Nanobody variants against a DoxX-like family protein from Mycobacteriales

Target sequence: MATLIDARAAAASRRRIIGYWVTTVLLAAEMLLGGTWGILRIPYARDMMQHLGYPDYFPVLLGVWYTLGGIALLAPGFPRLKEWAYAGATFVYTGAIVSHLAVDDHVRMVVAPLFFLALTCTSWALRPPSRRLAAAR

Starting nanobody, numbered sequentially along the chain: QVQLVESGGGLVQAGGSLRLSCAASGSIDDDDNMGWYRQAPGKQRELVAAISPKGRTKYADSVKGRFTISRDNAKNTVYLQMNSLKPGDTAVYYCNLINFEPPPGPFYWGQGTQVTVSS

Modelled complex:
């Protein structure tokens, strides 16, 4: 009776969990590293923000929120807080795309933010039940 | 494989003028943003002026009305006309180009040219 249906269902569930954690760890790593680089105002982060036209305090401000968001995505529980973190990540990556286009950067410059936007959407969509908002009402 | 060569720096008295030039060569596109940064002793490098491929310009507040950036795409050269110079403008001025090329991009830097404004 060990059916191919049972084996395929278990494999699909395992692939979803792996996909969730791969995308979430990659996204959180970027948020934590990028957040740290912004807080420390490393030359690359500072020069890029000046190029995009943002004031001198912006890398630190964004870096703090970015770091907190990455921690929130990794922490167990807190599904409402995770929704806010995903929304914040979405705004950061779409904002990055718009910022590069606004200064007439070559369209190649939006490849990285598009990739992390895709990670954001994928991580959000593949969340296990413990990390999702329960159906209200 | 992008090379940037600055020229035009030097010593000038307060109130004087200088014109910096930066010639770009190598693997460059007409679509690259170019600009000038400066680093004074003991300070972090800061943006002075930038010009987009479409000719849109941007200036630091401290230099608005005194400095003018321009570019000649046929020569792949960017210029910084610096008028009404003040001792506070003393710094090493770096040309930069922003390009999607593999490392060391996206920021490519020249070697820098010293500008010294005496009182």
């Amino acid at each position: 009776m060990a059916t191919l249906i049972d084996a395929r269902a278990a494999a699909a569930s395992r692939r979803r969990i792996i996909g969730y954690w791969v995308t979430t760890v990659l996204l959180a790593a970027e948020m934590l590293l990028g957040g740290t680089w912004g807080i420390l105002r490393i030359p690359y982060a500072r020069d890029m923000m000046q190029h995009l036209g943002y004031p001198d305090y912006f890398p630190v401000l964004l870096g703090v929120w970015y770091t907190l968001g990455g921690i929130a995505l990794l922490a167990p529980g807190f599904p409402r807080l995770k929704e806010w973190a995903y929304a914040g990540a979405t705004f950061v990556y779409t904002g990055a795309i718009v910022s590069h286009l606004a200064v007439d950067d070559h369209v190649r410059m939006v490849v990285a933010p598009l990739f992390f936007l895709a990670l954001t959407c994928t991580s959000w969509a593949l969340r296990p039940p413990s990390r999702r908002l329960a159906a209200a009402r | 494989q992008v090379q940037l060569v600055e020229s035009g720096g030097g010593l000038v008295q307060a109130g004087g003028s200088l014109r910096l030039s930066c010639a770009a060569s190598g693997s460059i596109d007409d679509d690259d943003n170019m600009g000038w940064y400066r680093q004074a002793p003991g300070k972090q490098r800061e943006l002075v002026a930038a010009i987009s491929p479409k000719g849109r310009t941007k200036y630091a507040d401290s230099v608005k009305g005194r400095f003018t950036i321009s570019r000649d795409n046929a020569k792949n050269t960017v210029y910084l006309q610096m008028n009404s110079l003040k001792p506070g403008d003393t710094a090493v001025y770096y040309c930069n180009l922003i390009n999607f090329e593999p490392p060391p991009g996206p920021f490519y830097w020249g070697q820098g040219t010293q500008v010294t404004v005496s009182s």

All structures and binding effects here came from computation, not measurement.

The first variant was K58R+G105A. In CDR2, K58 had hydrogen-bonded to the backbone of target Q50 and H51, while G105 in CDR3 had no steady contact. The predicted outcome was an improvement, and this became the reference. R58 kept the H51 bond and reached target V103; A105 lay against target M109 and made a backbone hydrogen bond to target Y44. Arginine's longer reach and alanine's small nonpolar surface may both have helped.

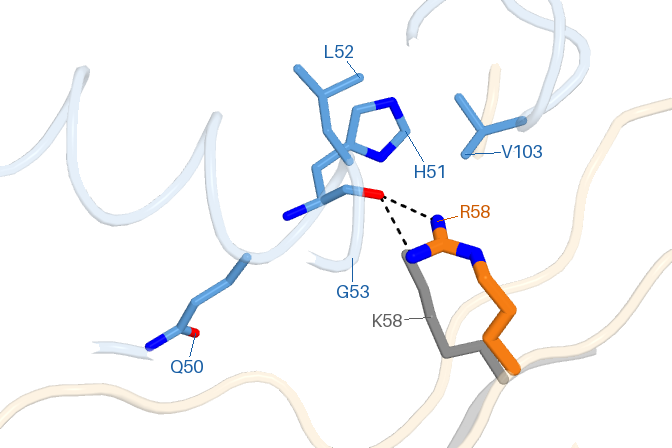
K58R near target Q50, H51 and V103, with the old side chain gray, the new one orange and target residues blue. Here and below, any dashes link polar atoms that lie close in one sampled model; a bond that most other predictions lack is treated as absent in the text.

K54R+E101G changed CDR2's salt bridge partner for target D104 and CDR3's for target R108. Against the reference, predicted binding was weaker. R54 found no steady partner and G101 only grazed the target. Losing both ion pairs together may have been the cost, although binder D32 picked up R108.

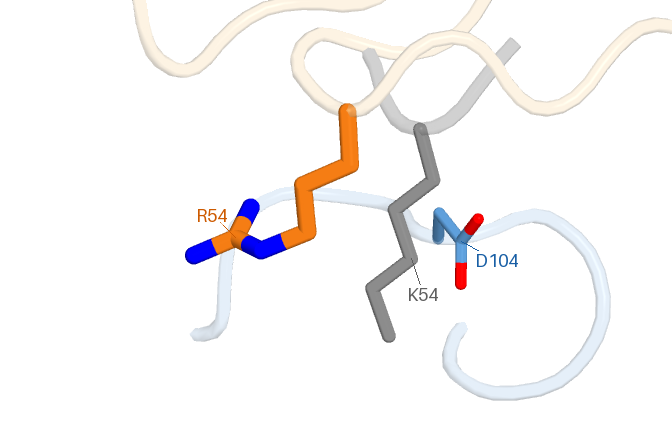
K54R beside target D104.

In R56A+A105L, the original R56 of CDR2 had bonded to the target A102 backbone and paired with D104, and A105 had contacted target Y44 and M109. The variant was expected to weaken the complex. A56 hardly reached D104, and L105 had no steady contact. Alanine was probably too short at 56, and leucine perhaps too bulky at 105.

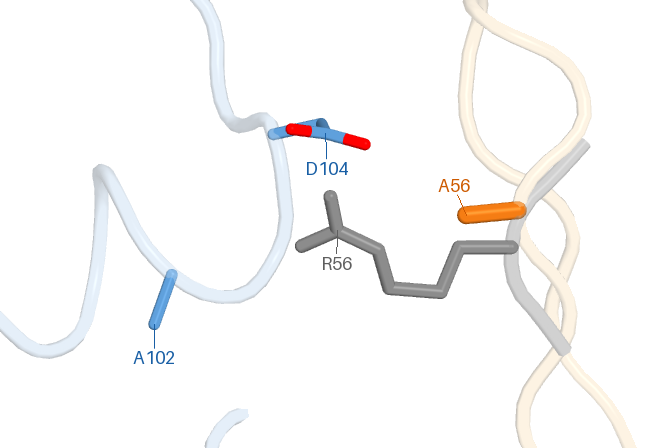
R56A with target A102 and D104.

S52D+F100W replaced a CDR2 serine hydrogen-bonded to target D104 and a CDR3 ring resting on target H106, R108 and M109. It was flagged as probably far looser than the reference. D52 lost its contact, and W100 lay against target D105, H106 and M109. A carboxylate facing D104 was likely repelled, and the larger ring may have disturbed nearby binder D31 and N33, which both lost contacts.

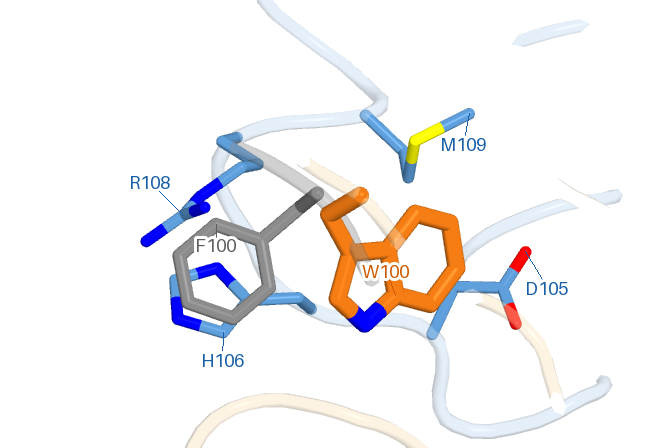
F100W among target D105, H106, R108 and M109.

R58Y+F107L altered the contact with target H51 and V103, along with a CDR3 ring seated against the target's helical Y44, D47, M48 and H51. After these substitutions, the binder showed a large predicted loss in affinity. It could not be placed reliably, so the new contacts were unknown. Leucine may have covered that helical patch too poorly, or tyrosine may have been a poor stand-in for arginine.

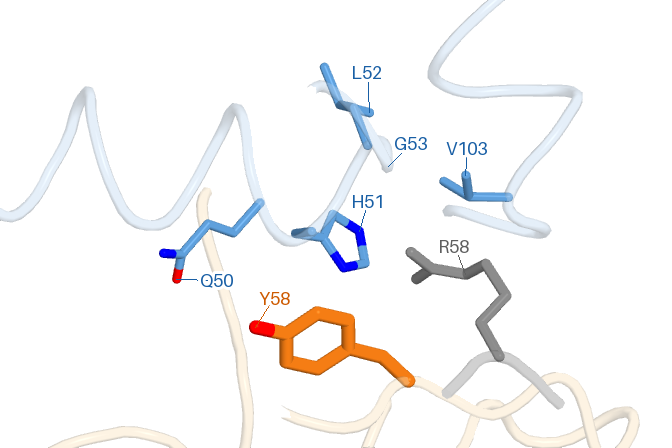
R58Y near target Q50, H51 and V103.

N33S+R56Q+R58K+E101D involved N33 of CDR1, which had touched target H51 and bonded to V103, D104 and D105, plus both CDR2 arginines and the partner of target R108. It left the modelled hold looser. D101 kept its salt bridge, and Q56 and K58 kept their backbone bonds, but the pairing of 56 with target D104 and the contact of 58 with V103 disappeared. S33 only brushed H51. Shorter side chains seemed to preserve only part of the network.

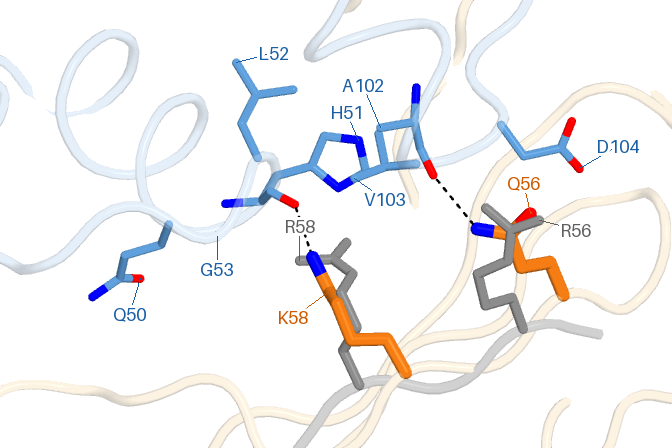
R58K and R56Q with target H51, A102, V103 and D104.

Next came K54N+I98E+F100L+F107L, replacing a partner of target D104, a CDR3 isoleucine against target H51, and both interface phenylalanines. The predicted outcome was a steep decline, with no dependable placement of the binder. Removing the rings while putting a charge at a nonpolar contact plausibly undermined the CDR3 surface, though no single cause was isolated.

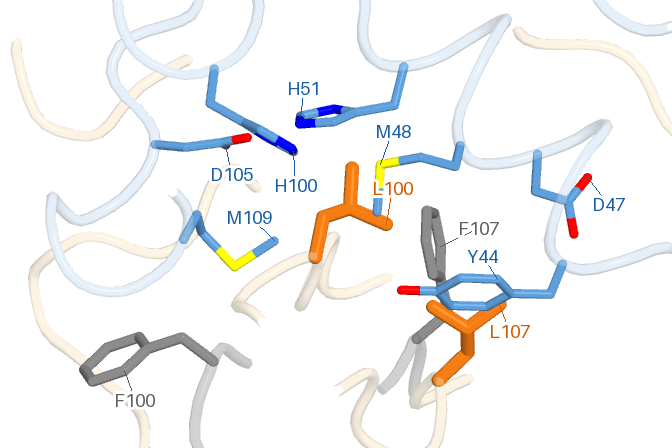
F100L and F107L laid onto the earlier design's pose, near target Y44, D47, M48, H51, D105 and M109.

R56K+R58F+I98V+P104K changed the residues contacting target A102, D104, V103 and H51, plus a CDR3 proline that skimmed target Y44. Compared with the reference, it was computed to be weaker. K56 kept the A102 bond, V98 still touched H51, and K104 had no steady partner. F58 lay against A102 and V103, but its ring could not donate arginine's hydrogen bond to H51, a possible cost.

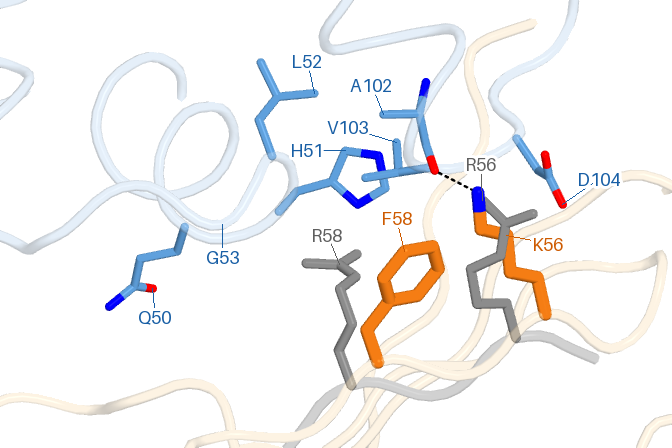
R58F and R56K with target H51, A102, V103 and D104.

N33R+F107W enlarged the residue bonded to target V103, D104 and D105 and the ring on the helical patch. It was expected to weaken the complex greatly. R33 gained a salt bridge to target D105, but W107 no longer met H51, and binder S52 and K54 lost their bonds to D104. The extra bulk may have pushed CDR2 out of register.

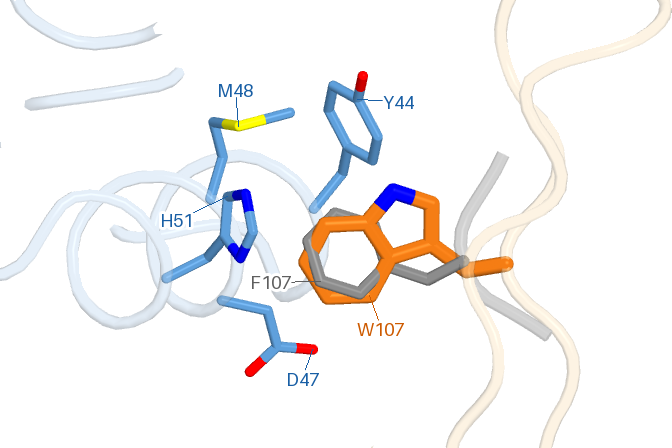
F107W against target Y44, D47, M48 and H51.

E101G+P104Y removed the glutamate paired with target R108 and the proline skimming target Y44. It was flagged as probably tighter and became the reference. Y104 made a backbone hydrogen bond to Y44, while G101 only grazed R108 and binder N33 lost its hydrogen bonds. Adding glycine and removing proline may have let CDR3 settle differently. E101G had also appeared in a weaker variant, so its value probably depended on context.

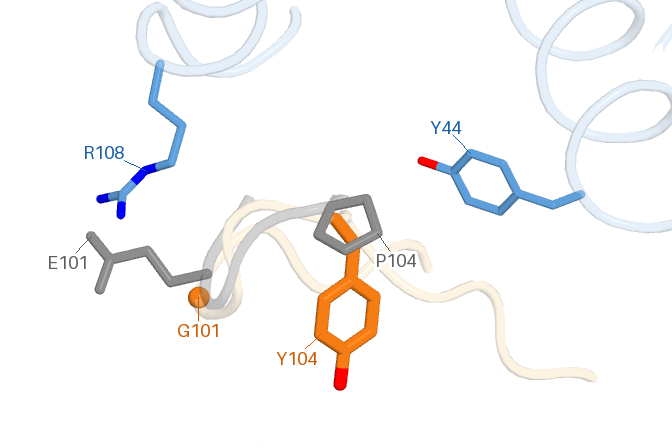
P104Y and E101G with target Y44 and R108.

In N33M+S52A+R58D+Y104N, N33 had by now only brushed target H51, while S52, R58 and Y104 had hydrogen-bonded to target D104, H51 and Y44 respectively. After the change, predicted affinity fell far below the reference, and the binding position was uncertain. Losing the serine hydroxyl and reversing the charge at 58, close to an acidic target loop, were plausible causes.

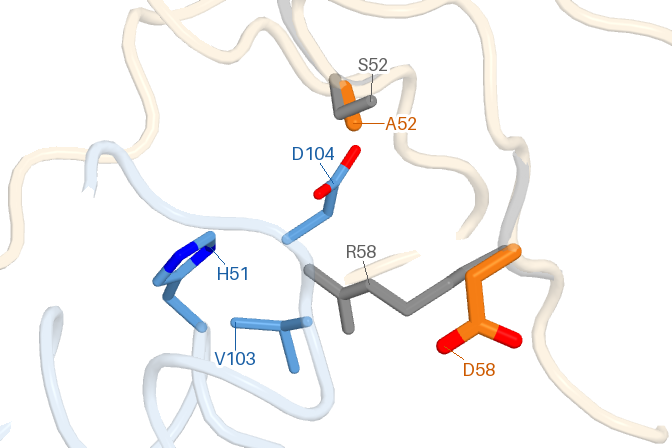
R58D and S52A laid onto the earlier design's pose, near target H51, V103 and D104.

D31N+R58H+F100H+F107R changed a CDR1 contact with target H106, the arginine on target H51, and both phenylalanines. It left the modelled hold much looser. The binder shifted: N31 still touched H106 and H58 bonded to the target Q50 backbone, but H100 and R107 made only glancing contact. New salt bridges from binder D29 and D32 to target R108 apparently could not replace the nonpolar packing.

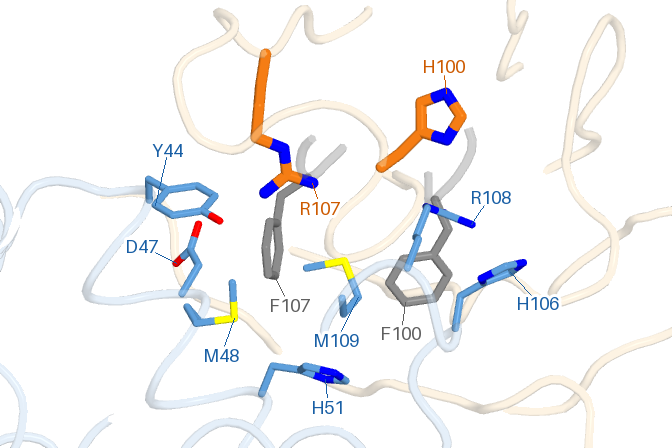
F100H and F107R with target Y44, D47, M48, H51, H106, R108 and M109.

Two valines were introduced in P53V+I98V, where P53 of CDR2 had grazed target D104 and I98 had rested on target H51. The predicted outcome was a large decline. V53 had no steady contact and V98 still met H51, while binder R58 and F100 each lost a hydrogen bond. These modest changes did not explain so large a drop; the proline may have been shaping CDR2.

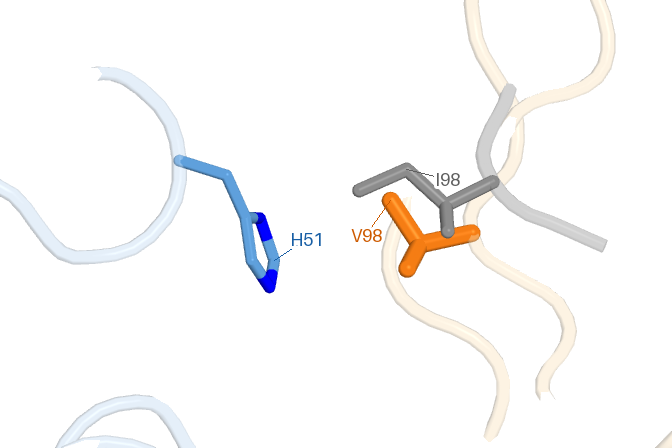
I98V beside target H51.

S52Q+F100I replaced the serine on target D104 and the ring spanning target D105, H106 and M109. Versus the reference, predicted binding was weaker. Q52 touched D104 but bonded to the target V103 backbone instead, and I100 kept much of the ring's contact. Binder R56, R58 and A105 lost hydrogen bonds, suggesting that the new shapes displaced their neighbors.

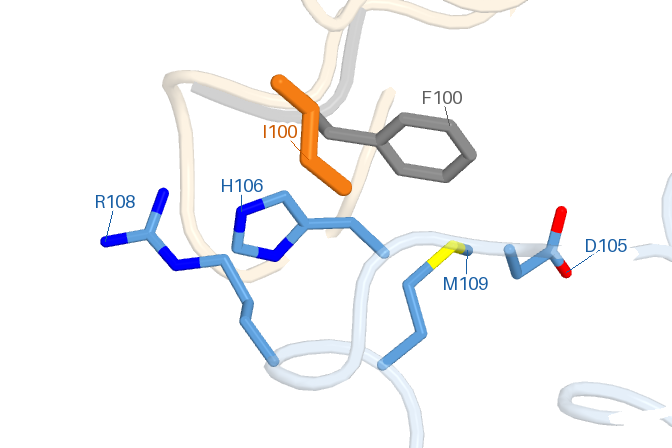
F100I among target D105, H106, R108 and M109.

R58P+I98T changed two residues that had contacted target H51. It was expected to weaken the complex. T98 still touched H51, but P58 made no steady contact. Proline had neither arginine's reach nor its hydrogen-bond donors, and the return of binder N33's backbone bonds to the target evidently did not compensate.

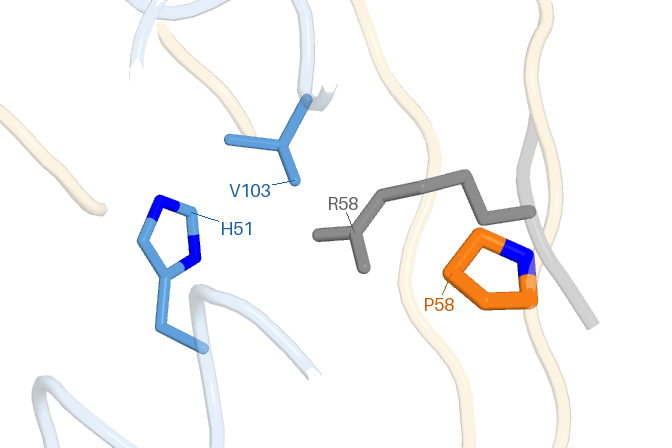
R58P near target H51 and V103.

In K54R+R56K+N99Q+P103F, K54 had only skimmed target D104, R56 had contacted target A102 and D104, and the two CDR3 residues had no steady partners. It was flagged as probably tighter and became the reference. R54 formed a salt bridge with D104, K56 kept its predecessor's contacts, and Q99 remained unengaged. F103 reached a new helical patch, target V111, A112 and F115, and binder P102 joined it. Burying this nonpolar surface was a likely contributor, though not isolated; K54R and R56K had each appeared in weaker variants.

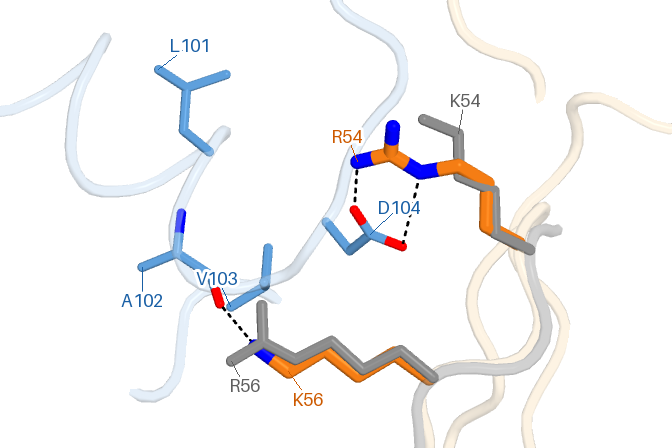
R56K and K54R with target L101, A102, V103 and D104.

R58W+I98V again changed the arginine on target H51 and V103 and the isoleucine on H51. After these substitutions, the binder showed a large predicted loss in affinity. W58 found no steady contact and V98 scarcely reached H51. A bulky ring and a shortened side chain probably left that histidine poorly held from both sides.

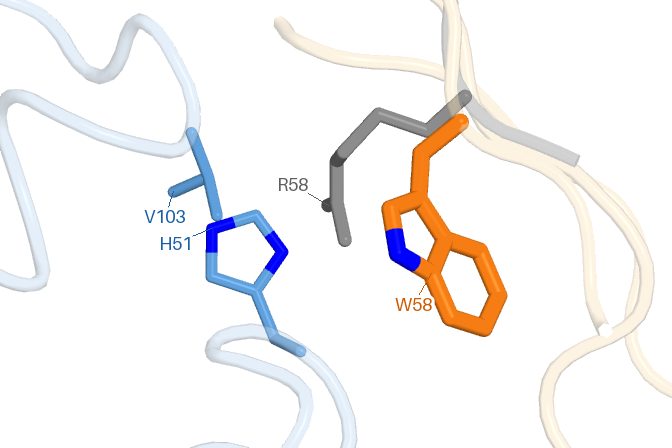
R58W near target H51 and V103.

The best design overall carried K54R+R56K+K58R+N99Q+E101G+P103F+P104Y+G105A. It was predicted to bind far better than the starting nanobody, with a confidently modelled interface.

Final sequence: QVQLVESGGGLVQAGGSLRLSCAASGSIDDDDNMGWYRQAPGKQRELVAAISPRGKTRYADSVKGRFTISRDNAKNTVYLQMNSLKPGDTAVYYCNLIQFGPFYAPFYWGQGTQVTVSS

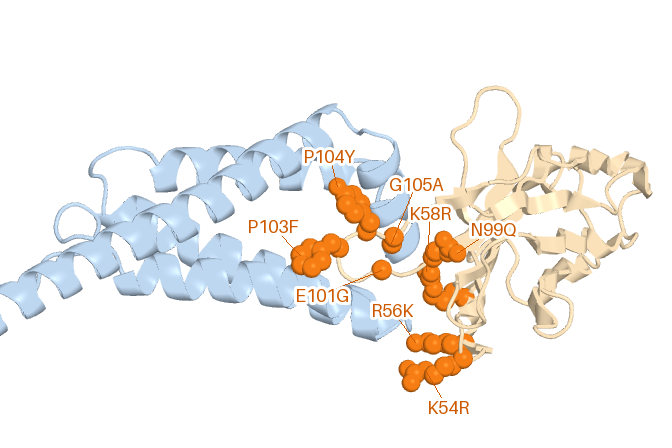
The final complex, with the target pale blue, the binder pale orange and side chains that differ from the start as orange spheres.

For this target, the predictions favored nonpolar contacts from CDR3: F107 against target Y44, D47, M48 and H51, F100 against D105, H106, R108 and M109, and F103 with P102 on the patch around V111 and A112. They also favored isoleucine at 98 beside target H51 and a small alanine at 105. In CDR2 they favored a small hydroxyl at 52 and long, positive side chains at 54 and 56 around target D104, with arginine at 58 bridging H51 and V103. Binder D31 paired with target R108, and framework R45 with target D47.

The predictions disfavored acidic residues at 52 or 58, and every variant that replaced R58, S52, I98, F100 or F107 fared worse, as did the one replacing P53. Because substitutions always came in groups, these preferences were inferred from patterns. Extra salt bridges alone were a poor guide, since they also appeared in several variants predicted to bind more weakly.